Mutations in a minibinder against a Serratia tetratricopeptide repeat protein

The target is a tetratricopeptide repeat protein from Serratia: MNLAGHCQAEHGSSPVAECIRQFETAARQGNAQAQLMLARWYQTQPAGEKTALSWLQKAAAQGEPAALALMARRHETGNGVEPSPAIARREYRQSAALGNPQAQRWLAEHSEGTEKLMWYQKAAQVGDVAAQRWLS

The starting minibinder is: MDDRDRDRIRRLFDRYAREIARLLKKRGLSPDIARYLVRLFLRDMELNLERDPDFDVEDYVRDIVNAIRSVFGPRR

The two are predicted to dock like this:
């Protein structure tokens, strides 16, 4: 049972459903943060995986850094999309360039030489614990 | 996800709770939605922590709060 259904049973009307509808309105109008939030929410819902992917793709297409990193993970693992290491690396590079620490750490782990050091330094600067350990 | 992680997530949302409640109230929505959203996303956080012990819970909570600010805040 989804959380919205549980809320209705306990409280009558569903204020979460109304809140989600307002996020959907903003997302349809192009709000990338609303699109990312809906992607995360629909991923928790029964039969919501395709809807989650659709919103995630829209947020990533607008350059939302966390959405780019999540799409990169999907292309890396083949979750809901055809696996593609090349697309995953490109998406991780875009996300990392915009400051996403998970993408920066991923590039550090999958690069060599001076590029590896550079990405670990960037991830550590924004608080990534694994990057801080690697540099210490 | 253990009870320490659940308590940390609740404390993170509690840090923003007054702001979120105020923003929701200005739009005619129940201020209790903030706590309900915490419960809604707990399952997703549990899965992420099982797969990646270094998963950044603070970034996740910040993303949710920023979405609420973007949709319900004073900016258009």
């Amino acid at each position: 049972m989804n959380l919205a259904g549980h809320c209705q049973a306990e409280h009558g009307s569903s204020p979460v459903a109304e809140c989600i509808r307002q996020f959907e309105t903003a997302a349809r109008q192009g709000n990338a943060q609303a699109q990312l939030m809906l992607a995360r929410w629909y991923q928790t819902q029964p039969a919501g995986e395709k809807t989650a992917l659709s919103w995630l793709q829209k947020a990533a297409a607008q350059g939302e850094p966390a959405a780019l990193a999540l799409m990169a993970r999907r292309h890396e693992t083949g979750n809901g999309v055809e696996p593609s290491p090349a697309i995953a690396r490109r998406e991780y590079r875009q996300s990392a360039a915009l400051g996403n620490p998970q993408a920066q750490r991923w590039l550090a782990e999958h690069s060599e030489g001076t590029e590896k050091l550079m990405w670990y330094q960037k991830a550590a600067q924004v608080g990534d614990v694994a990057a801080q350990r690697w540099l210490s | 996800m253990d009870d320490r992680d659940r308590d940390r997530i609740r404390r993170l949302f509690d840090r923003y709770a007054r702001e979120i409640a105020r923003l929701l109230k200005k739009r005619g929505l129940s201020p209790d939605i903030a706590r309900y959203l915490v419960r809604l996303f707990l399952r997703d956080m549990e899965l992420n922590l099982e797969r990646d012990p270094d998963f950044d819970v603070e970034d996740y909570v910040r993303d949710i709060v920023n979405a609420i600010r973007s949709v319900f805040g004073p900016r258009r």

All structures and binding changes described here are computational predictions, and none has been confirmed by measurement.

1. With the starting design as the parent, the first candidate puts glycine in place of Arg27 and lysine in place of Asp63. Predicted binding is greatly reduced, and no reliable complex emerges. In the parent, Arg27 on helix 1 only grazes target Gln22, while Asp63 on helix 3 forms a salt bridge with target Arg40. Lysine probably turns that attraction into repulsion, though glycine may also loosen helix 1.

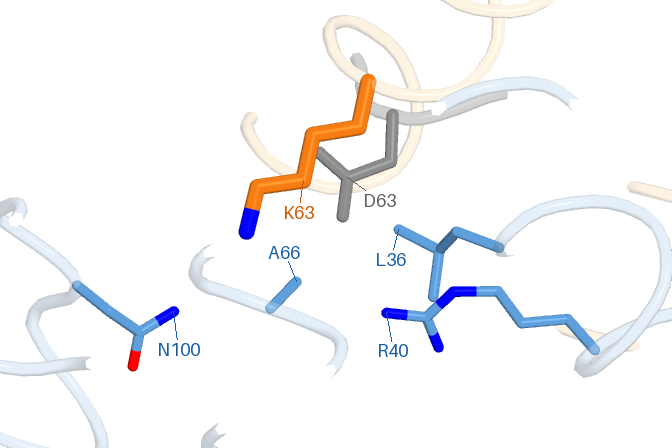
Lysine (orange) in place of binder Asp63 (gray), overlaid on the parent's pose, with target Leu36, Arg40, Ala66 and Asn100 in blue. Dashes in these pictures mark polar contacts in a single prediction; the text follows the consensus of the predictions, so the two can differ.

2. Asparagine in place of Asp59 and histidine in place of Phe72, both on binder helix 3, are computed to be strongly unfavorable. The parent's Asp59 merely brushes target Pro101 and Gln102, but its Phe72 rests against target Cys19, Gln22 and Phe23. The candidate's placement is uncertain, but the more polar histidine plausibly suits this largely nonpolar patch less well.

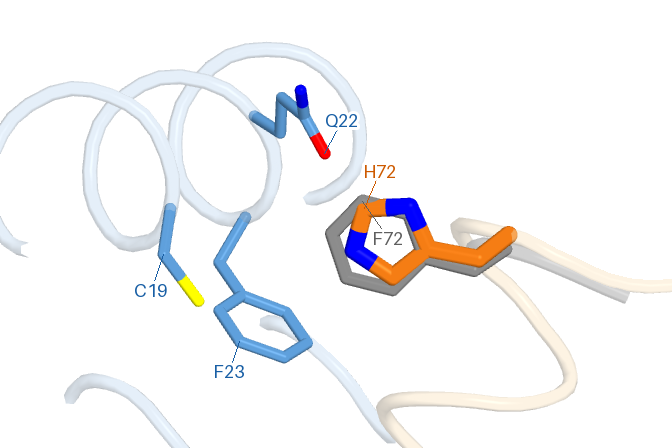
Histidine in place of binder Phe72, with target Cys19, Gln22 and Phe23.

3. Tryptophan in place of Ala67 is predicted to destabilize the complex severely, leaving no well-defined binding mode. This alanine on binder helix 3 lies against target Gln33 and Met37. A methyl group lets helices approach closely, and an indole ring probably cannot fit in the same space.

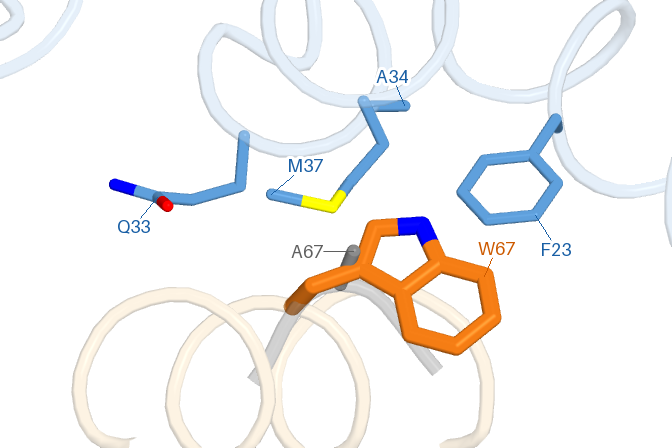
Tryptophan in place of binder Ala67, with target Phe23, Gln33, Ala34 and Met37.

4. With glutamine in place of Ala67 and lysine in place of Val71, the modelled interaction gets much weaker. The parent's Val71, one turn beyond Ala67, nestles against target Phe23, Ala26 and Ala34. The new contacts cannot be trusted, but burying a charge in that nonpolar patch and crowding position 67 could both be costly.

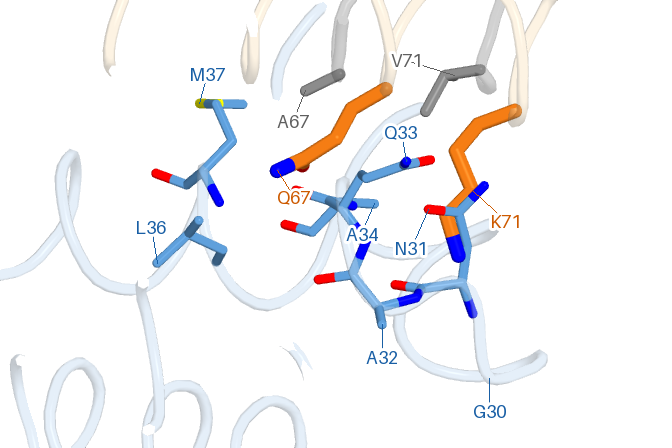
Glutamine and lysine in place of binder Ala67 and Val71, overlaid on the parent's pose, with target Asn31, Gln33, Ala34 and Met37.

5. This candidate has arginine in place of Lys25, serine in place of Ile33 and glutamate in place of Phe41. Predicted binding falls sharply, with no dependable pose. The parent's Lys25 makes no lasting target contact. On helix 2, its Ile33 meets target Pro15 and Cys19, and its Phe41 meets target Met37, Arg40 and Trp41. Losing these two hydrophobic side chains is the likely cost, although their effects cannot be separated.

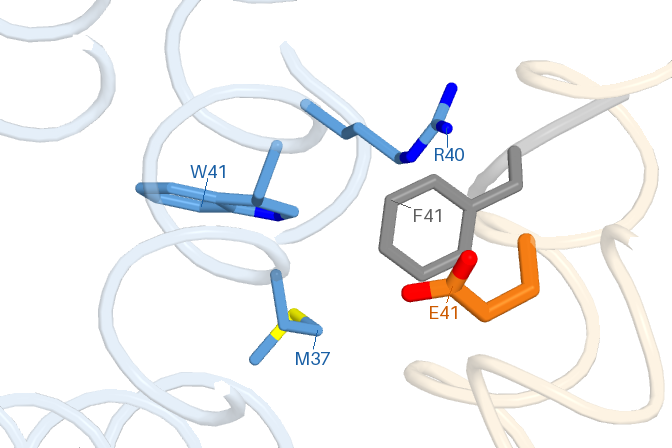
Glutamate in place of binder Phe41, overlaid on the parent's pose, with target Met37, Arg40 and Trp41.

6. Aspartate in place of Ser70 is computed to be unfavorable, and the binder's position becomes uncertain. This helix 3 serine hydrogen bonds to target Asn31 and Gln33. Aspartate is larger and charged, and its side chain cannot donate a hydrogen bond, so it probably fits these partners less well.

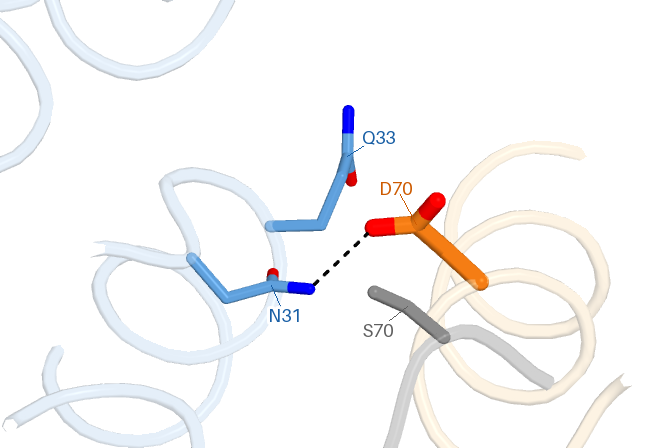
Aspartate in place of binder Ser70, with target Asn31 and Gln33.

7. Asparagine in place of Asp59, glycine in place of Tyr60 and glutamate in place of Ile68 together reduce predicted binding. On the parent's helix 3, Tyr60 leans on target Arg40 and Ile68 on target Phe23, while Asp59 is peripheral. No clear pose results, but removing a ring and bringing a charge to a nonpolar contact are both plausible causes.

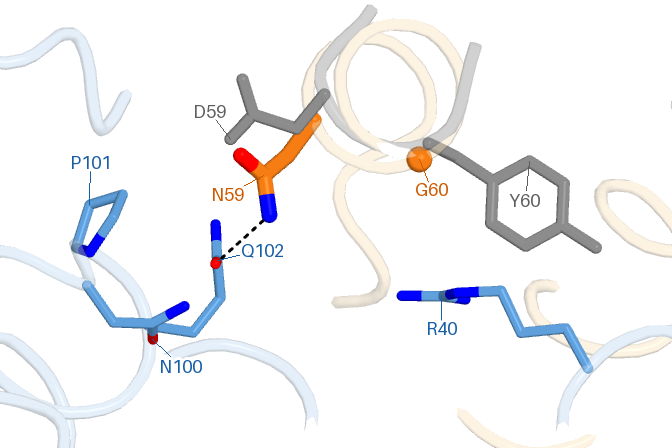
Asparagine and glycine in place of binder Asp59 and Tyr60, with target Arg40, Asn100, Pro101 and Gln102.

8. Alanine in place of Tyr36 and glutamate in place of Phe72 are predicted to destabilize the complex greatly, leaving its geometry unresolved. The parent's Tyr36 on helix 2 contacts target Val16. Alanine offers less surface there, and glutamate is probably a poor substitute for a phenyl ring beside target Cys19 and Phe23.

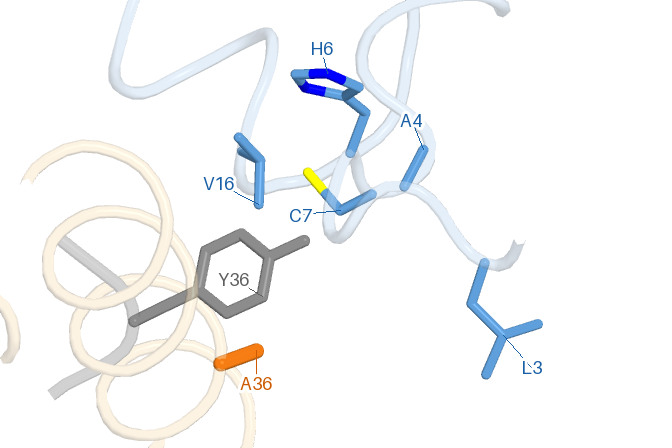
Alanine in place of binder Tyr36, with target Leu3, His6, Cys7 and Val16.

9. With tyrosine in place of Leu29 and leucine in place of Asp63, the modelled interaction gets weaker and has no settled arrangement. The parent's Leu29 sits in a loop against target Glu18, where a larger ring may fit poorly. Leucine at binder position 63 cannot keep the salt bridge to target Arg40, which may also contribute.

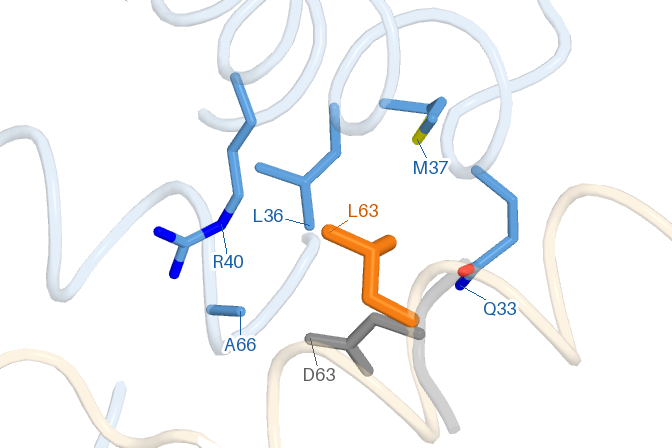
Leucine in place of binder Asp63, with target Gln33, Leu36, Met37 and Arg40.

10. Histidine in place of Ala67 and asparagine in place of Phe72 are computed to be highly unfavorable. Without a credible pose, the explanation rests on the parent's contacts. Histidine may crowd target Gln33 and Met37, while asparagine gives up the aromatic surface facing target Cys19 and Phe23.

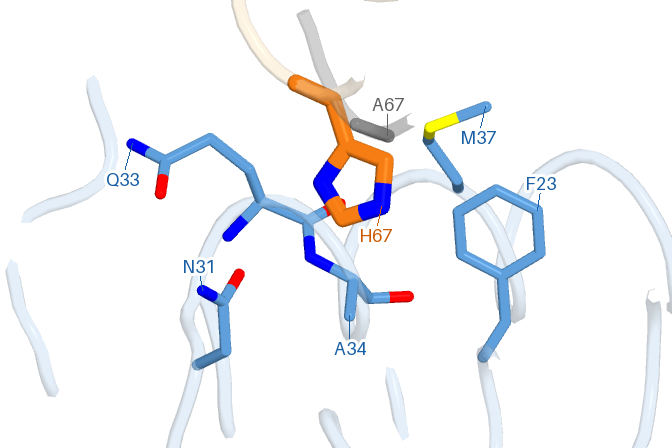
Histidine in place of binder Ala67, with target Phe23, Gln33, Ala34 and Met37.

11. Histidine in place of Tyr36 improves predicted binding, and this candidate becomes the parent. The smaller ring only skims target Val16, so the local contact does not explain the gain. Elsewhere, binder Asp44 gains a hydrogen bond to target Thr44, and target Arg40 gains a salt bridge from binder Asp59 and packing from binder Asp63. These may outweigh the lost contact between binder Phe41 and target Trp41.

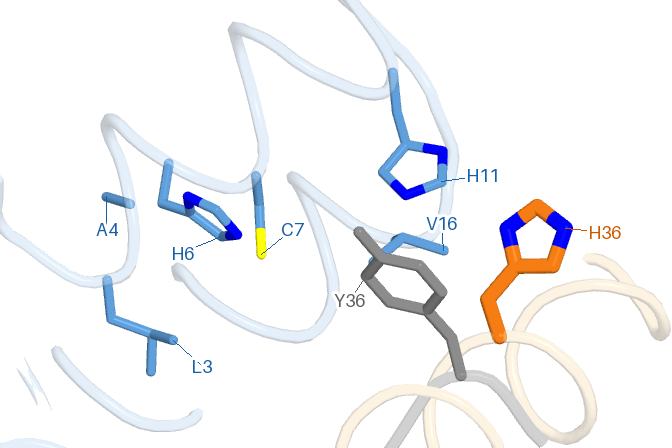
Histidine in place of binder Tyr36, with target His6, Cys7, His11 and Val16.

12. Glutamine in place of Leu29 and asparagine in place of both Leu37 and Arg51 are predicted to destabilize the complex. Both parent leucines touch target Cys19; the new Asn37 keeps that contact, but Gln29 does not. Binder position 51 loses its faint contact with target Gln43 and Thr44, and binder Asp44 stops packing against that threonine. Although binder Ala67 now reaches target Phe23, poorer nonpolar cover of the cysteine may matter more.

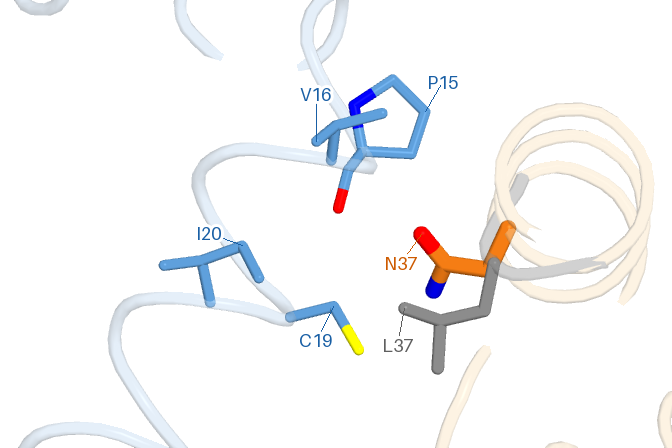
Asparagine in place of binder Leu37, with target Pro15, Val16, Cys19 and Ile20.

13. Serine in place of Leu40 leaves predicted binding essentially unchanged, so the parent is kept. Like the leucine, this helix 2 serine touches target Trp41, and it also meets target Val16. Binder Phe41 regains its contact with target Trp41, perhaps compensating for the smaller side chain.

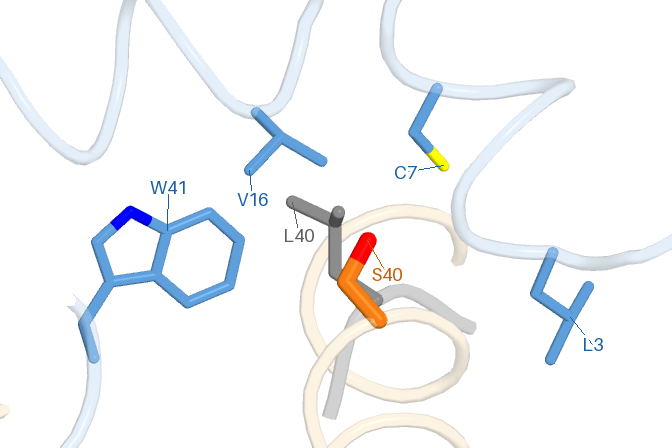
Serine in place of binder Leu40, with target Leu3, Cys7, Val16 and Trp41.

14. With isoleucine in place of Leu37 and proline in place of Arg62, the modelled interaction gets far weaker and the binder cannot be reliably placed. The parent's Arg62 hardly reaches target Gln102, but proline lacks a backbone amide hydrogen and probably disrupts helix 3. The differently branched isoleucine could also fit less well against target Cys19.

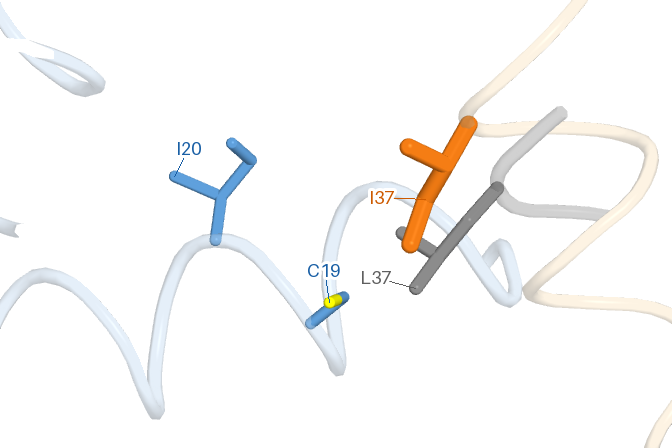
Isoleucine in place of binder Leu37, with target Cys19 and Ile20.

15. This candidate carries glutamine in place of Arg27, isoleucine in place of Tyr60 and arginine in place of Asp63. Predicted binding is greatly reduced, with no convincing complex. The parent's Arg27 is marginal, but its Tyr60 and Asp63 both engage target Arg40, and the aspartate also touches target Leu36. Charge reversal beside the target arginine is a likely cause, possibly compounded by losing the ring.

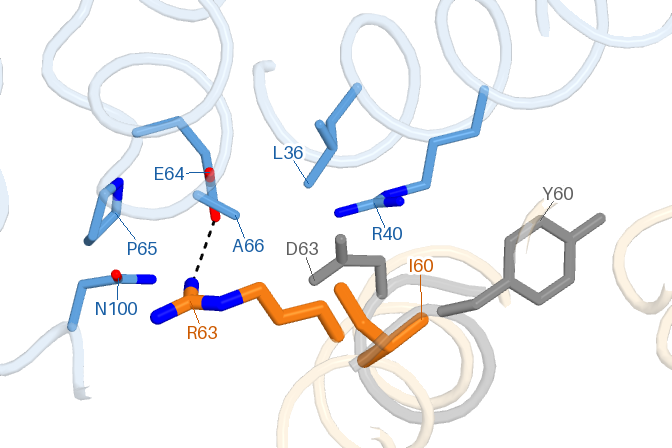
Arginine and isoleucine in place of binder Asp63 and Tyr60, with target Leu36, Arg40, Glu64 and Asn100.

16. Arginine in place of Tyr60 and aspartate in place of Asn66 are computed to be unfavorable. Binder position 66 only brushes target Gln33 before and after. The new Arg60 still lies against target Arg40, but brings like charges together. Repulsion may explain why binder Asp59 loses its salt bridge to that target residue. The hydrogen bond from binder Asp44 to target Thr44 also disappears, as does the contact of binder Asp63 with target Leu36.

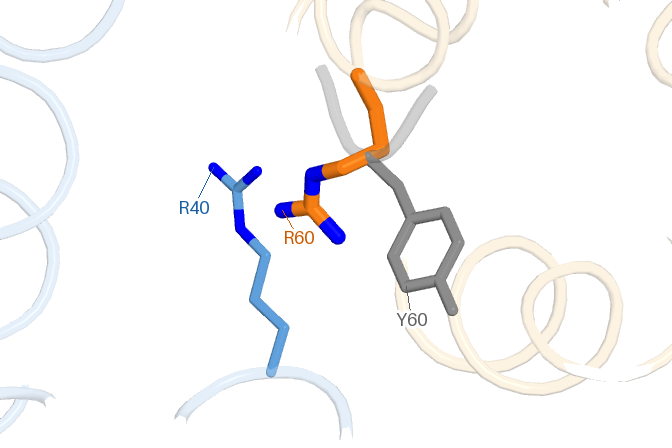
Arginine in place of binder Tyr60, with target Arg40.

17. Tyrosine in place of Leu37 and isoleucine in place of Asp44 are predicted to stabilize the complex greatly, and both helix 2 mutations pass into the parent. The tyrosine keeps the contact with target Cys19, adds target Pro15 and hydrogen bonds to target Gln22. The isoleucine trades a hydrogen bond to target Thr44 for packing against target Arg40 and Trp41. Binder Leu40 and Phe41 now reach target Cys19, the latter also meeting target Phe23, while helix 3 loses some packing against target Met37 and Arg40. Broader hydrophobic contact probably underlies the gain, which cannot be assigned to either mutation alone.

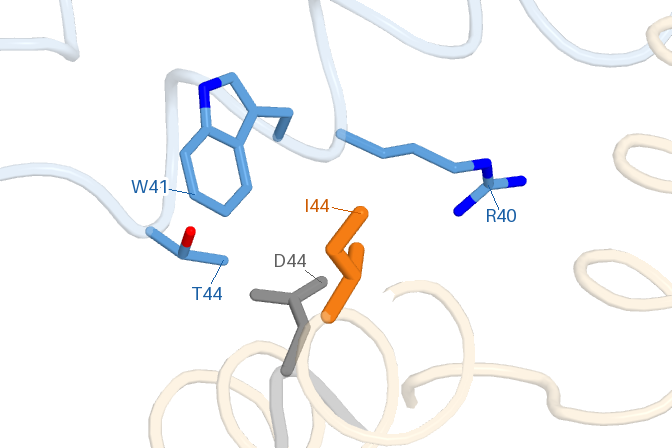
Isoleucine in place of binder Asp44, with target Arg40, Trp41 and Thr44.

18. With valine in place of Tyr16, glycine in place of Ala17 and histidine in place of Asn48, the modelled interaction gets stronger, and all three are kept. The two helix 1 positions make no persistent target contact before or after. On helix 2, the histidine retains the hydrogen bond to the backbone of target Arg40 and gives up one to target Gln43, while lying against both that glutamine and target Thr44. Binder Leu29 and Ile33 gain contact with target His6, and binder Tyr37 with target Cys7, as some contacts with target Pro15 and Cys19 fade. The benefit may come from the new ring, this repacking or both.

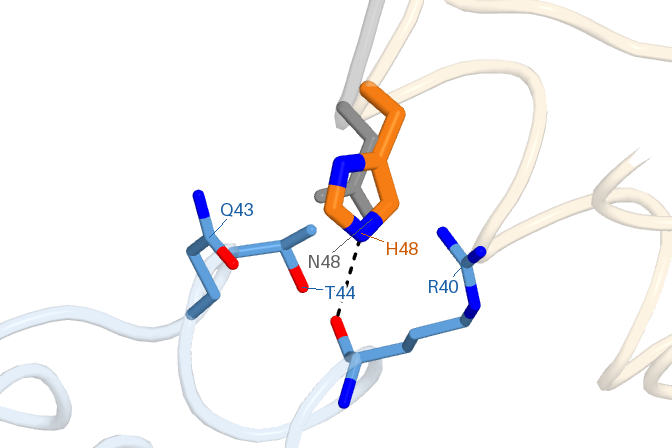
Histidine in place of binder Asn48, with target Arg40, Gln43 and Thr44.

Candidate 18 is the best design overall, with predicted binding greatly improved over the start. It carries Val16, Gly17, His36, Tyr37, Ile44 and His48: MDDRDRDRIRRLFDRVGREIARLLKKRGLSPDIARHYVRLFLRIMELHLERDPDFDVEDYVRDIVNAIRSVFGPRR

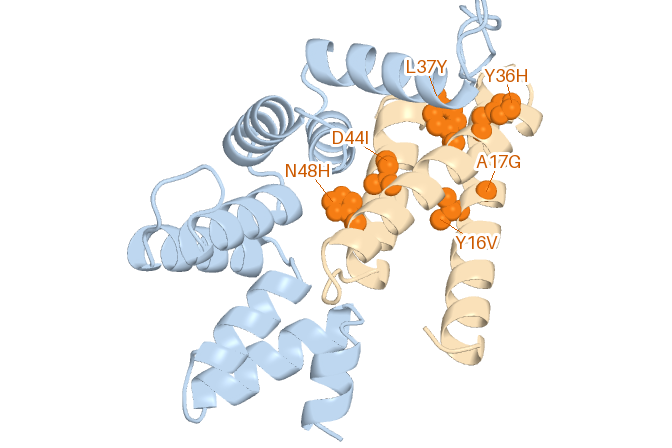
The final complex, with the target pale blue, the binder pale orange and side chains that differ from the start as orange spheres.

The predictions favor a binder that covers target Cys19, Phe23, Met37 and Trp41 with nonpolar and aromatic side chains. Binder Tyr37, Phe41 and Ile44 supply these on helix 2, as does Leu40, although serine is tolerated there in an earlier parent. On binder helix 3, the preference is for a small residue at 67, hydrophobic ones at 71 and 72, and serine at 70 to hydrogen bond with target Asn31 and Gln33. At the edge, histidine is favored over tyrosine at binder position 36, and in the final model binder Leu29, Ile33, Tyr37 and Phe72 gather around target His6.

Around target Arg40, the predictions favor acidic residues at binder positions 59 and 63, tyrosine at 60, and a side chain at 48 that can hydrogen bond to the target backbone. They disfavor bulk at 67 and aspartate at 70. On the less direct evidence of combined mutations, they also argue against positive charge at 60 or 63, polar or charged replacements at 41, 68, 71 and 72, and proline within helix 3.